# Mutating a nanobody against an aldehyde-activating protein from Desulfuromonadales

The starting design is a 120-residue nanobody (VHH) that meets its target, an aldehyde-activating protein from Desulfuromonadales, through all three CDR loops.

Target sequence: MSETMTGSCLCGAVTYTISGEVIAAANCHCNTCKKNTGAAFSTLIVVSEDDLHIDDPEKKLVEYRVSDKAVKHFCSKCGTPIYNSHVAFPGFAMVLAGSLDQPCKVAPNTNFFCSRMLPWVNDIADLENFDRLREG

Starting nanobody: QVQLQESGGGLVQPGGSLRLSCTASESISSIPIIGWYRQISGKERELVARIVPAFRYTDYSDSVKGRFTITRDNTKNTVYLQMNSLKRGDTAVYYCNARKDYTDYVADIWGQGTQVTVSS

Predicted complex (target, then binder):
């Protein structure tokens, strides 16, 4: 597998390259991560900030201070969240796996904040499954 | 309040070994970052080695890679720094540091420091 990964926001205004190793990959079920993404949980990869190279020629990558400790970084044009940072983990970037160009290159092996995990998440594979939308 | 107690410093000849210990007054199993810094006389405090438990990640400064090893024992609330192949340039005060994540803020907790002197 390539050591270099790339990613972007939905509209393409913000792109990035990751030049180093993936330090960790995890799902976060905390309430902040759910609110930040609007999803049932957030899938993150952790990299060194020095290895995250952002190209933002239109100056669309903006910050939102989620708390005194946590910052969300997202595209102001299309809303795609790119990475989070946290003062407890200086020098690390928590990149949203959904913004990767090939998210299948990573797999989380850890669930954080399982006390906040939505009860149905464990049952995802047991739901009614369609390859595409429901068809008659 | 988290308190950190270092031990294991001393005088050693070049090429020798020492093991530093840092015992925390609280559990270290979920602490965001814990590790060792050093201050060489006349210089700013610099990272030596750290553990980031949540990421299963260990980080070393370039100057100590391959010679120093950081480990922890959660049952003793202790982190260790095994220092091998010591050089005169490793002479410094070594500090244990824990980055503690409190409800409303994050704080750096420092030990008192332990002197390591490498002298021929």
């Amino acid at each position: 597998m390539s050591e270099t990964m790339t990613g972007s926001c939905l509209c393409g205004a913000v792109t990035y390259t990751i030049s180093g190793e993936v330090i960790a990959a995890a799902n976060c079920h905390c309430n902040t991560c759910k609110k930040n993404t609007g999803a049932a949980f957030s899938t993150l990869i952790v990299v060194s900030e020095d290895d995250l190279h952002i190209d933002d020629p239109e100056k669309k990558l903006v910050e939102y201070r989620v708390s005194d400790k946590a910052v969300k970084h997202f595209c102001s044009k299309c809303g795609t969240p790119i990475y989070n940072s946290h003062v407890a983990f200086p020098g690390f970037a928590m990149v949203l796996a959904g913004s990767l160009d090939q998210p299948c290159k990573v797999a989380p092996n850890t669930n954080f904040f399982c006390s906040r995990m939505l009860p149905w998440v464990n049952d995802i594979a047991d739901l009614e499954n369609f390859d595409r939308l429901r068809e008659g | 309040q988290v308190q950190l107690q270092e031990s294991g410093g001393g005088l050693v000849q070049p090429g020798g070994s020492l093991r530093l210990s840092c015992t925390a007054s609280e559990s270290i199993s979920s602490i965001p970052i814990i590790g060792w810094y050093r201050q060489i006389s006349g210089k700013e405090r610099e990272l030596v080695a750290r553990i980031v438990p949540a990421f299963r990640y260990t980080d070393y400064s370039d100057s100590v890679k391959g010679r120093f090893t950081i480990t922890r024992d959660n049952t003793k609330n202790t982190v260790y720094l095994q220092m091998n192949s010591l050089k005169r340039g490793d002479t410094a005060v070594y500090y244990c540091n824990a980055r503690k994540d409190y409800t409303d803020y994050v704080a750096d907790i420092w030990g008192q420091g332990t002197q390591v002197t490498v002298s021929s």

Numbering runs sequentially along each chain, with no antibody scheme. All structures and effects on binding described here are computational predictions, not experimental measurements.

The nanobody's CDR2 lies on a hydrophobic patch formed by target I23, A24, V46, F89, F92 and F112. CDR1 and CDR3 meet the target loop spanning V87 to P90, and CDR3 also makes polar contacts with target K69. Each design is compared with the parent sequence, meaning the best one so far.

## 1. Y57M

Nanobody Y57, in CDR2, rests against target I23 and F92. With methionine there, the design is expected to be a much weaker binder. No reliable pose emerges, so its contacts are unknown. Methionine is hydrophobic, but a flexible chain may be a poor substitute for a flat ring.

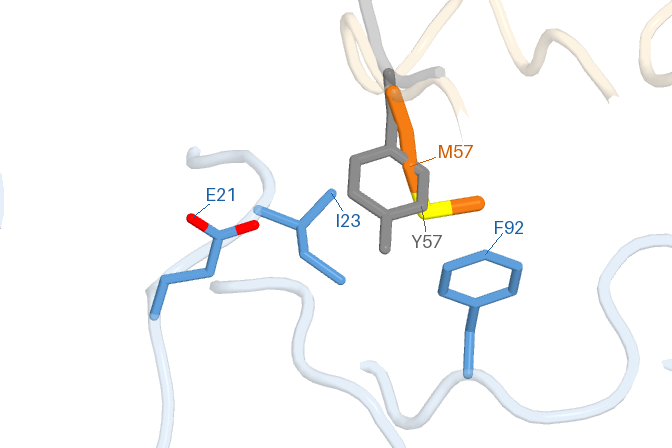
Y57M laid onto the parent's pose, with the old side chain in gray, the new one in orange and target E21, I23 and F92 in blue. These views use one predicted model apiece and draw its polar contacts as dashes; the text goes by what most predictions agree on, which may be fewer bonds.

## 2. F55W

F55, also in CDR2, sits among target I23, A24, V46, F89 and F92. The tryptophan design is expected to bind about as well, and the parent sequence stays. W55 keeps these neighbors except I23, while nanobody I33 gains contact with target F89. The patch seems to accommodate a larger aromatic without rewarding it.

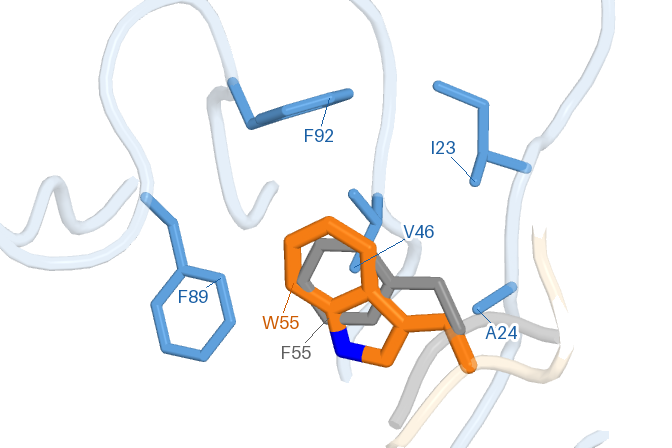
F55W with target I23, A24, V46, F89 and F92.

## 3. Y57K

Lysine replaces the tyrosine lying on target I23 and F92. A much weaker binder is expected, and the model cannot place it with confidence. Although target E21 is nearby, any charge attraction apparently fails to make up for the lost ring.

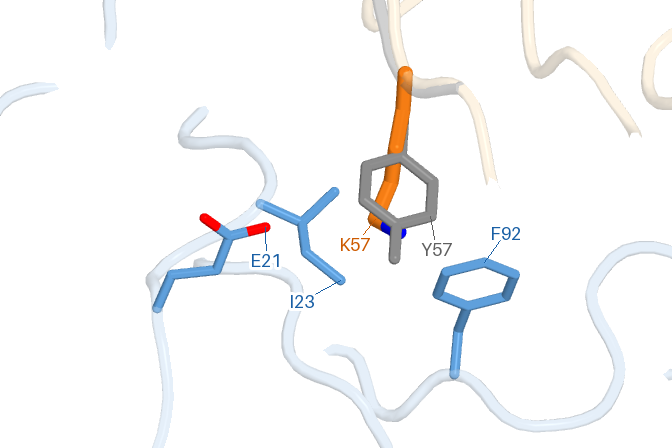
Y57K laid onto the parent's pose, with target E21, I23 and F92.

## 4. V52M

V52 is a compact CDR2 residue touching target F89 and F92. The methionine design is expected to be a weaker binder. M52 still reaches both rings, but nanobody F55 loses target I23 and F92 and picks up F112. The longer side chain probably nudges F55 out of its seat.

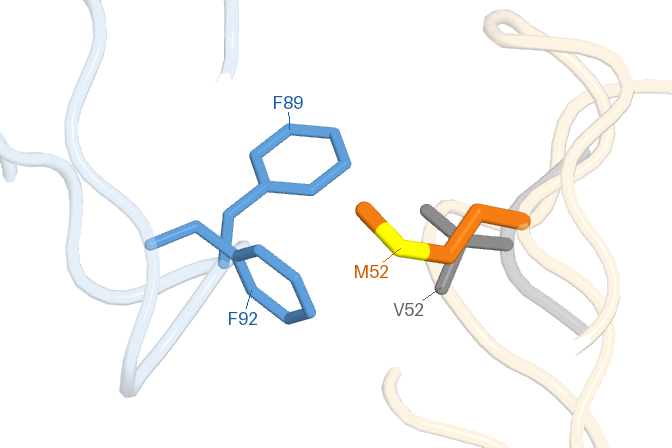
V52M with target F89 and F92.

## 5. Y57T

This mutation puts a small, polar threonine in place of the ring that contacts target I23 and F92. Binding is expected to weaken. T57 touches only I23, and nanobody F55 loses its own contact with that residue. Threonine is likely too short to cover F92, and the disturbance seems to spread within CDR2.

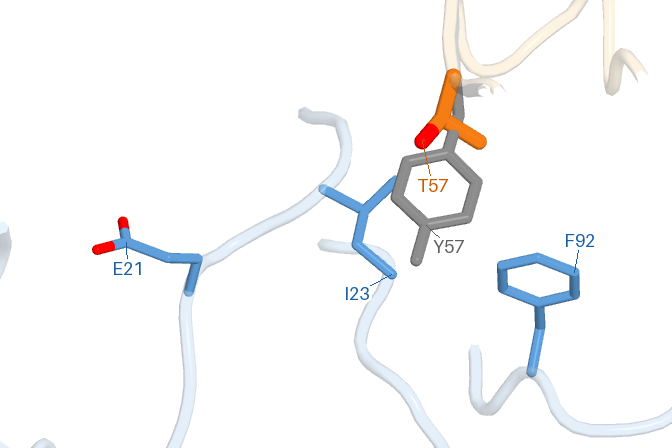
Y57T with target E21, I23 and F92.

## 6. F55D

Aspartate replaces the phenylalanine nestled among target I23, A24, V46, F89 and F92. The result is expected to be a far weaker binder, with no dependable pose. Burying a carboxylate among nonpolar side chains is costly, and that plus the missing ring is the likely cause.

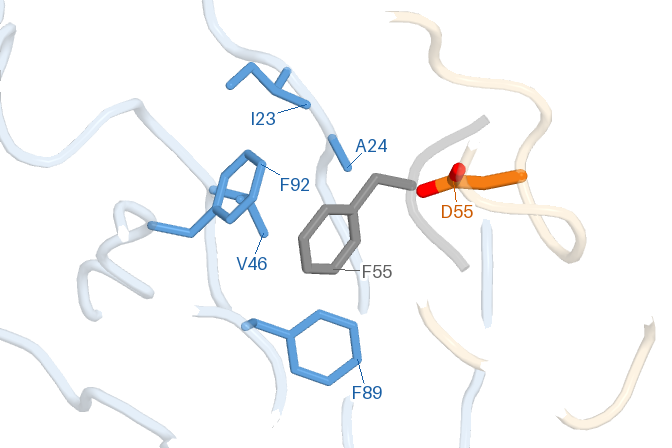
F55D laid onto the parent's pose, with target I23, A24, V46, F89 and F92.

## 7. P32N

P32, in CDR1, leans on target A88 and F89. With asparagine, the design is expected to be a stronger binder, and it becomes the parent sequence. N32 keeps both contacts, while nanobody I33 now reaches target P90 and nanobody D101 settles against target K69. Releasing proline's backbone constraint may let the loops fit more closely.

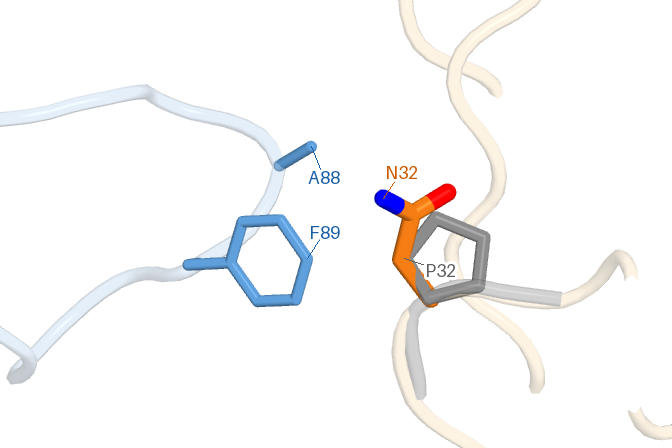
P32N with target A88 and F89.

## 8. F55V

Valine takes the place of the ring spanning target I23, A24, V46, F89 and F92. This design is expected to be much weaker than its parent, and its pose is uncertain. Valine is uncharged and hydrophobic, which suggests that the position also needs an aromatic's size and shape.

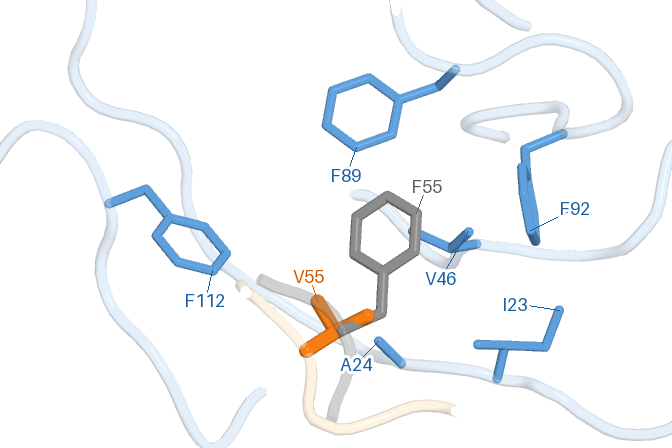
F55V with target I23, A24, V46, F89, F92 and F112.

## 9. D101N

In the current parent, CDR3 residue D101 touches target K69 and A88, forming a salt bridge with K69 and a hydrogen bond to target H86. Changing it to asparagine gives what is expected to be a stronger binder, so D101N is carried forward with P32N.

N101 hydrogen bonds to K69 and still lies against K69 and A88, but the salt bridge and the H86 bond are gone. The contacts alone don't explain the gain. Possibly a neutral amide is cheaper to shield from water than a carboxylate.

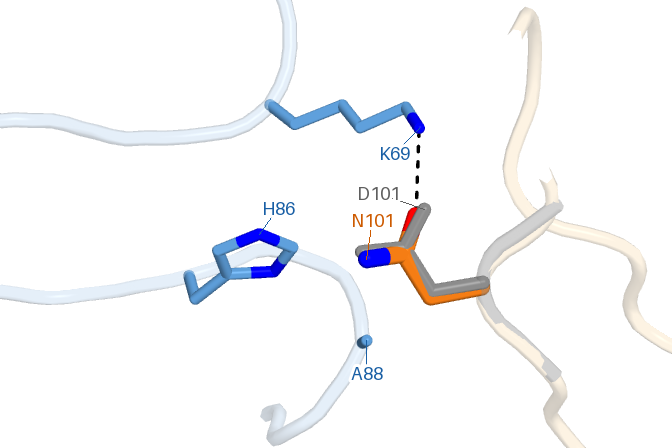
D101N with target K69, H86 and A88.

## 10. Y57K

Lysine is tried again, now alongside N32 and N101, where Y57 still contacts target I23 and F92. The design is expected to be a weaker binder. This time there is a pose, in which K57 touches I23 but not F92. That fits the idea that covering F92 is part of the ring's job.

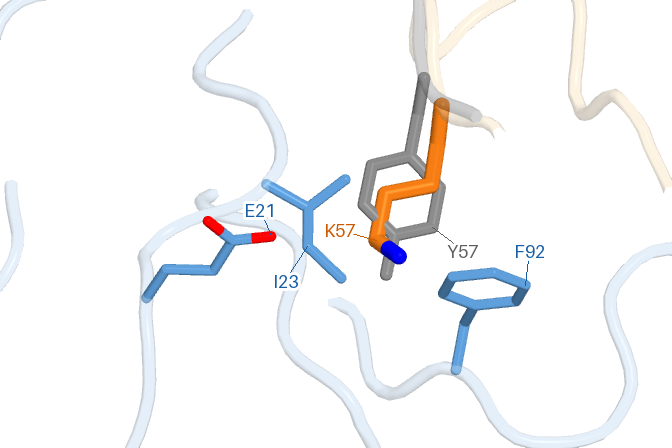
Y57K with target E21, I23 and F92.

## 11. Y57I

Isoleucine offers a branched hydrocarbon in place of the tyrosine on target I23 and F92. It is expected to make a far weaker binder. I57 nevertheless touches both residues, so lost contacts can't account for the drop. How a side chain fits against them may matter more than simply reaching them.

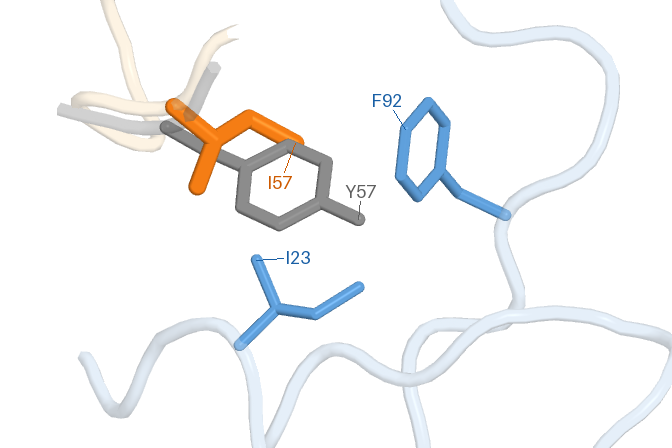
Y57I with target I23 and F92.

## 12. Y57F

Phenylalanine removes only the hydroxyl from the side chain resting on target I23 and F92. Expected binding is essentially unchanged, and the parent keeps its tyrosine. F57 holds both contacts. Together with the methionine, lysine, threonine and isoleucine results, this points to the aromatic ring as the useful part.

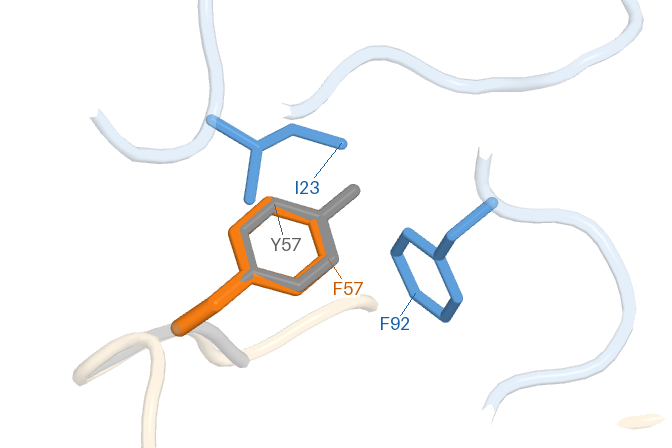
Y57F with target I23 and F92.

## 13. N32D

N32 sits against target A88 and F89, and aspartate gives it a negative charge with little change in shape. The design is expected to be a much weaker binder. D32 retains only F89, and nanobody I33 loses target P90. A charge is probably unwelcome beside this nonpolar stretch of loop.

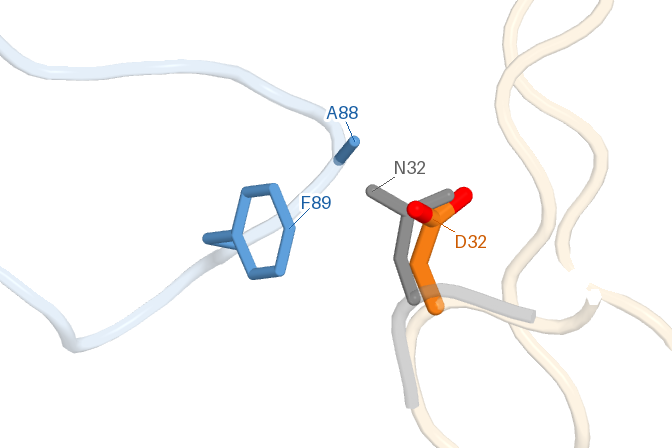
N32D with target A88 and F89.

## 14. N101G

Glycine removes the side chain that hydrogen bonds to target K69 and touches K69 and A88. A weaker binder is the expected result. G101 only grazes A88, and the K69 interactions at this position vanish. So the advantage of asparagine over aspartate likely depends on keeping a side chain that engages K69, as well as on shedding the charge.

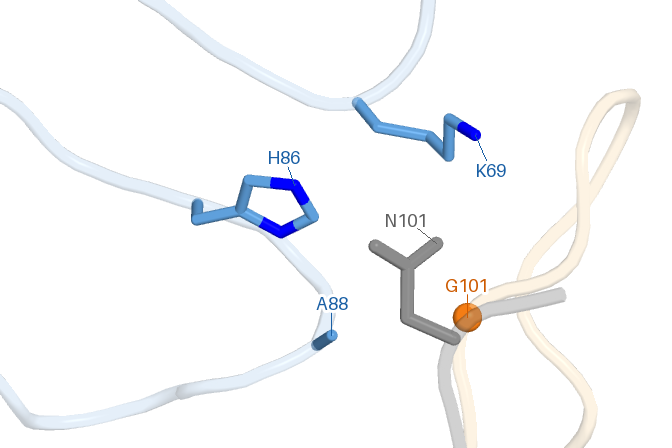
N101G with target K69, H86 and A88.

## 15. Y102H

Y102, in CDR3, meets the target through a backbone hydrogen bond to K69. With histidine there, the nanobody is expected to be a weaker binder. The backbone bond survives, so the contacts leave the loss unexplained. The tyrosine may help CDR3 hold its shape.

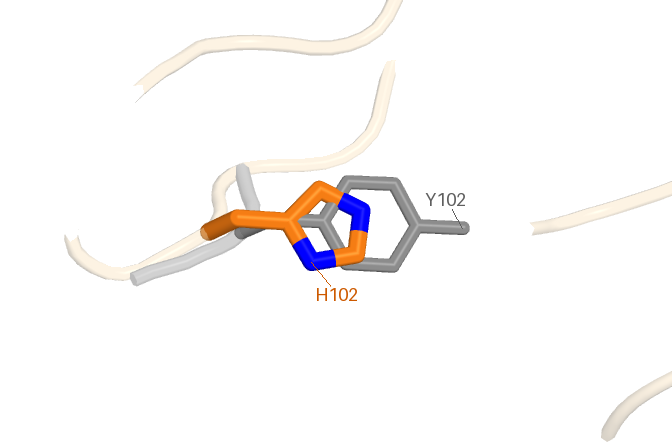
Close-up of Y102H, with no target residue near enough to be drawn.

## 16. R99I

R99, in CDR3, hydrogen bonds to the backbone of target V87 and lies along target A88 and P90. The isoleucine design is expected to be a stronger binder and becomes the parent sequence. I99 gives up the hydrogen bond but keeps A88 and P90. A compact hydrophobic side chain plausibly suits these nonpolar neighbors better than a long, charged one.

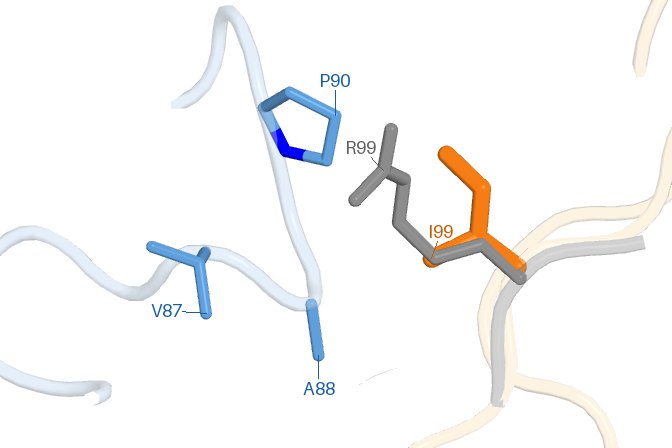
R99I with target V87, A88 and P90.

## 17. Y102I

Isoleucine replaces the tyrosine whose backbone bonds to target K69. The expectation is a weaker binder, so the mutation is dropped. As with histidine, the bond persists and the contacts show no cause. Both results are consistent with tyrosine supporting the loop indirectly.

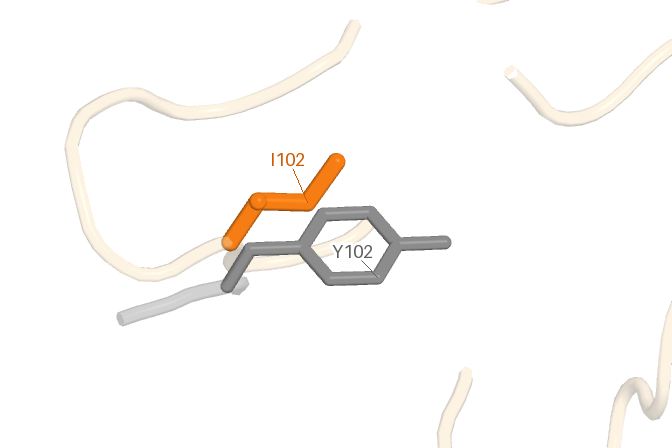
Close-up of Y102I, with no target residue near enough to be drawn.

## The best design and what the target wants

The best design carries P32N, D101N and R99I. It has a confidently modelled interface and is expected to be a far stronger binder than the starting nanobody.

Final sequence: QVQLQESGGGLVQPGGSLRLSCTASESISSINIIGWYRQISGKERELVARIVPAFRYTDYSDSVKGRFTITRDNTKNTVYLQMNSLKRGDTAVYYCNAIKNYTDYVADIWGQGTQVTVSS

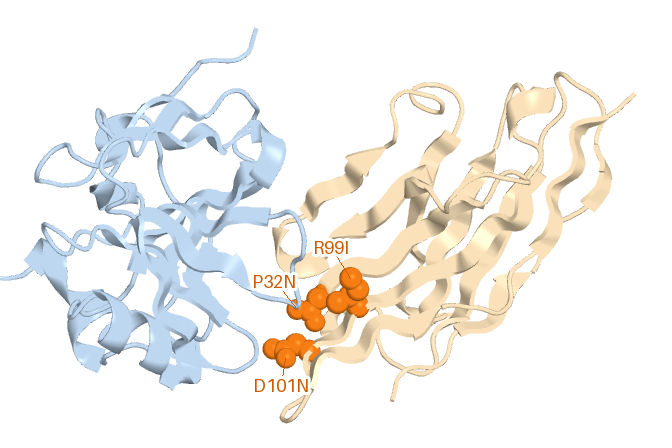
The final complex, with the target in pale blue, the nanobody in pale orange and the mutated side chains as orange spheres.

On the hydrophobic patch around target I23, F89 and F92, the predictions favor aromatic rings from CDR2: phenylalanine or tryptophan at nanobody position 55, and tyrosine or phenylalanine at 57. Every nonaromatic replacement tried at either position is predicted to weaken binding. Against the target's F89 and F92, compact valine at nanobody position 52 is preferred to methionine.

Along the target loop from A88 to P90, the predictions favor uncharged side chains, with asparagine at nanobody position 32 and isoleucine at 99. At target K69 they favor asparagine at nanobody position 101, next to the backbone hydrogen bonds from Y102 and T103. Tyrosine is preferred at 102 even though its contact is through the backbone.

The changes to avoid, by these predictions, are removing either CDR2 ring, lengthening residue 52, putting aspartate at 32 or 55, and stripping the side chain from 101. A salt bridge or hydrogen bond need not be kept for its own sake, since the favored mutations at 99 and 101 each give one up.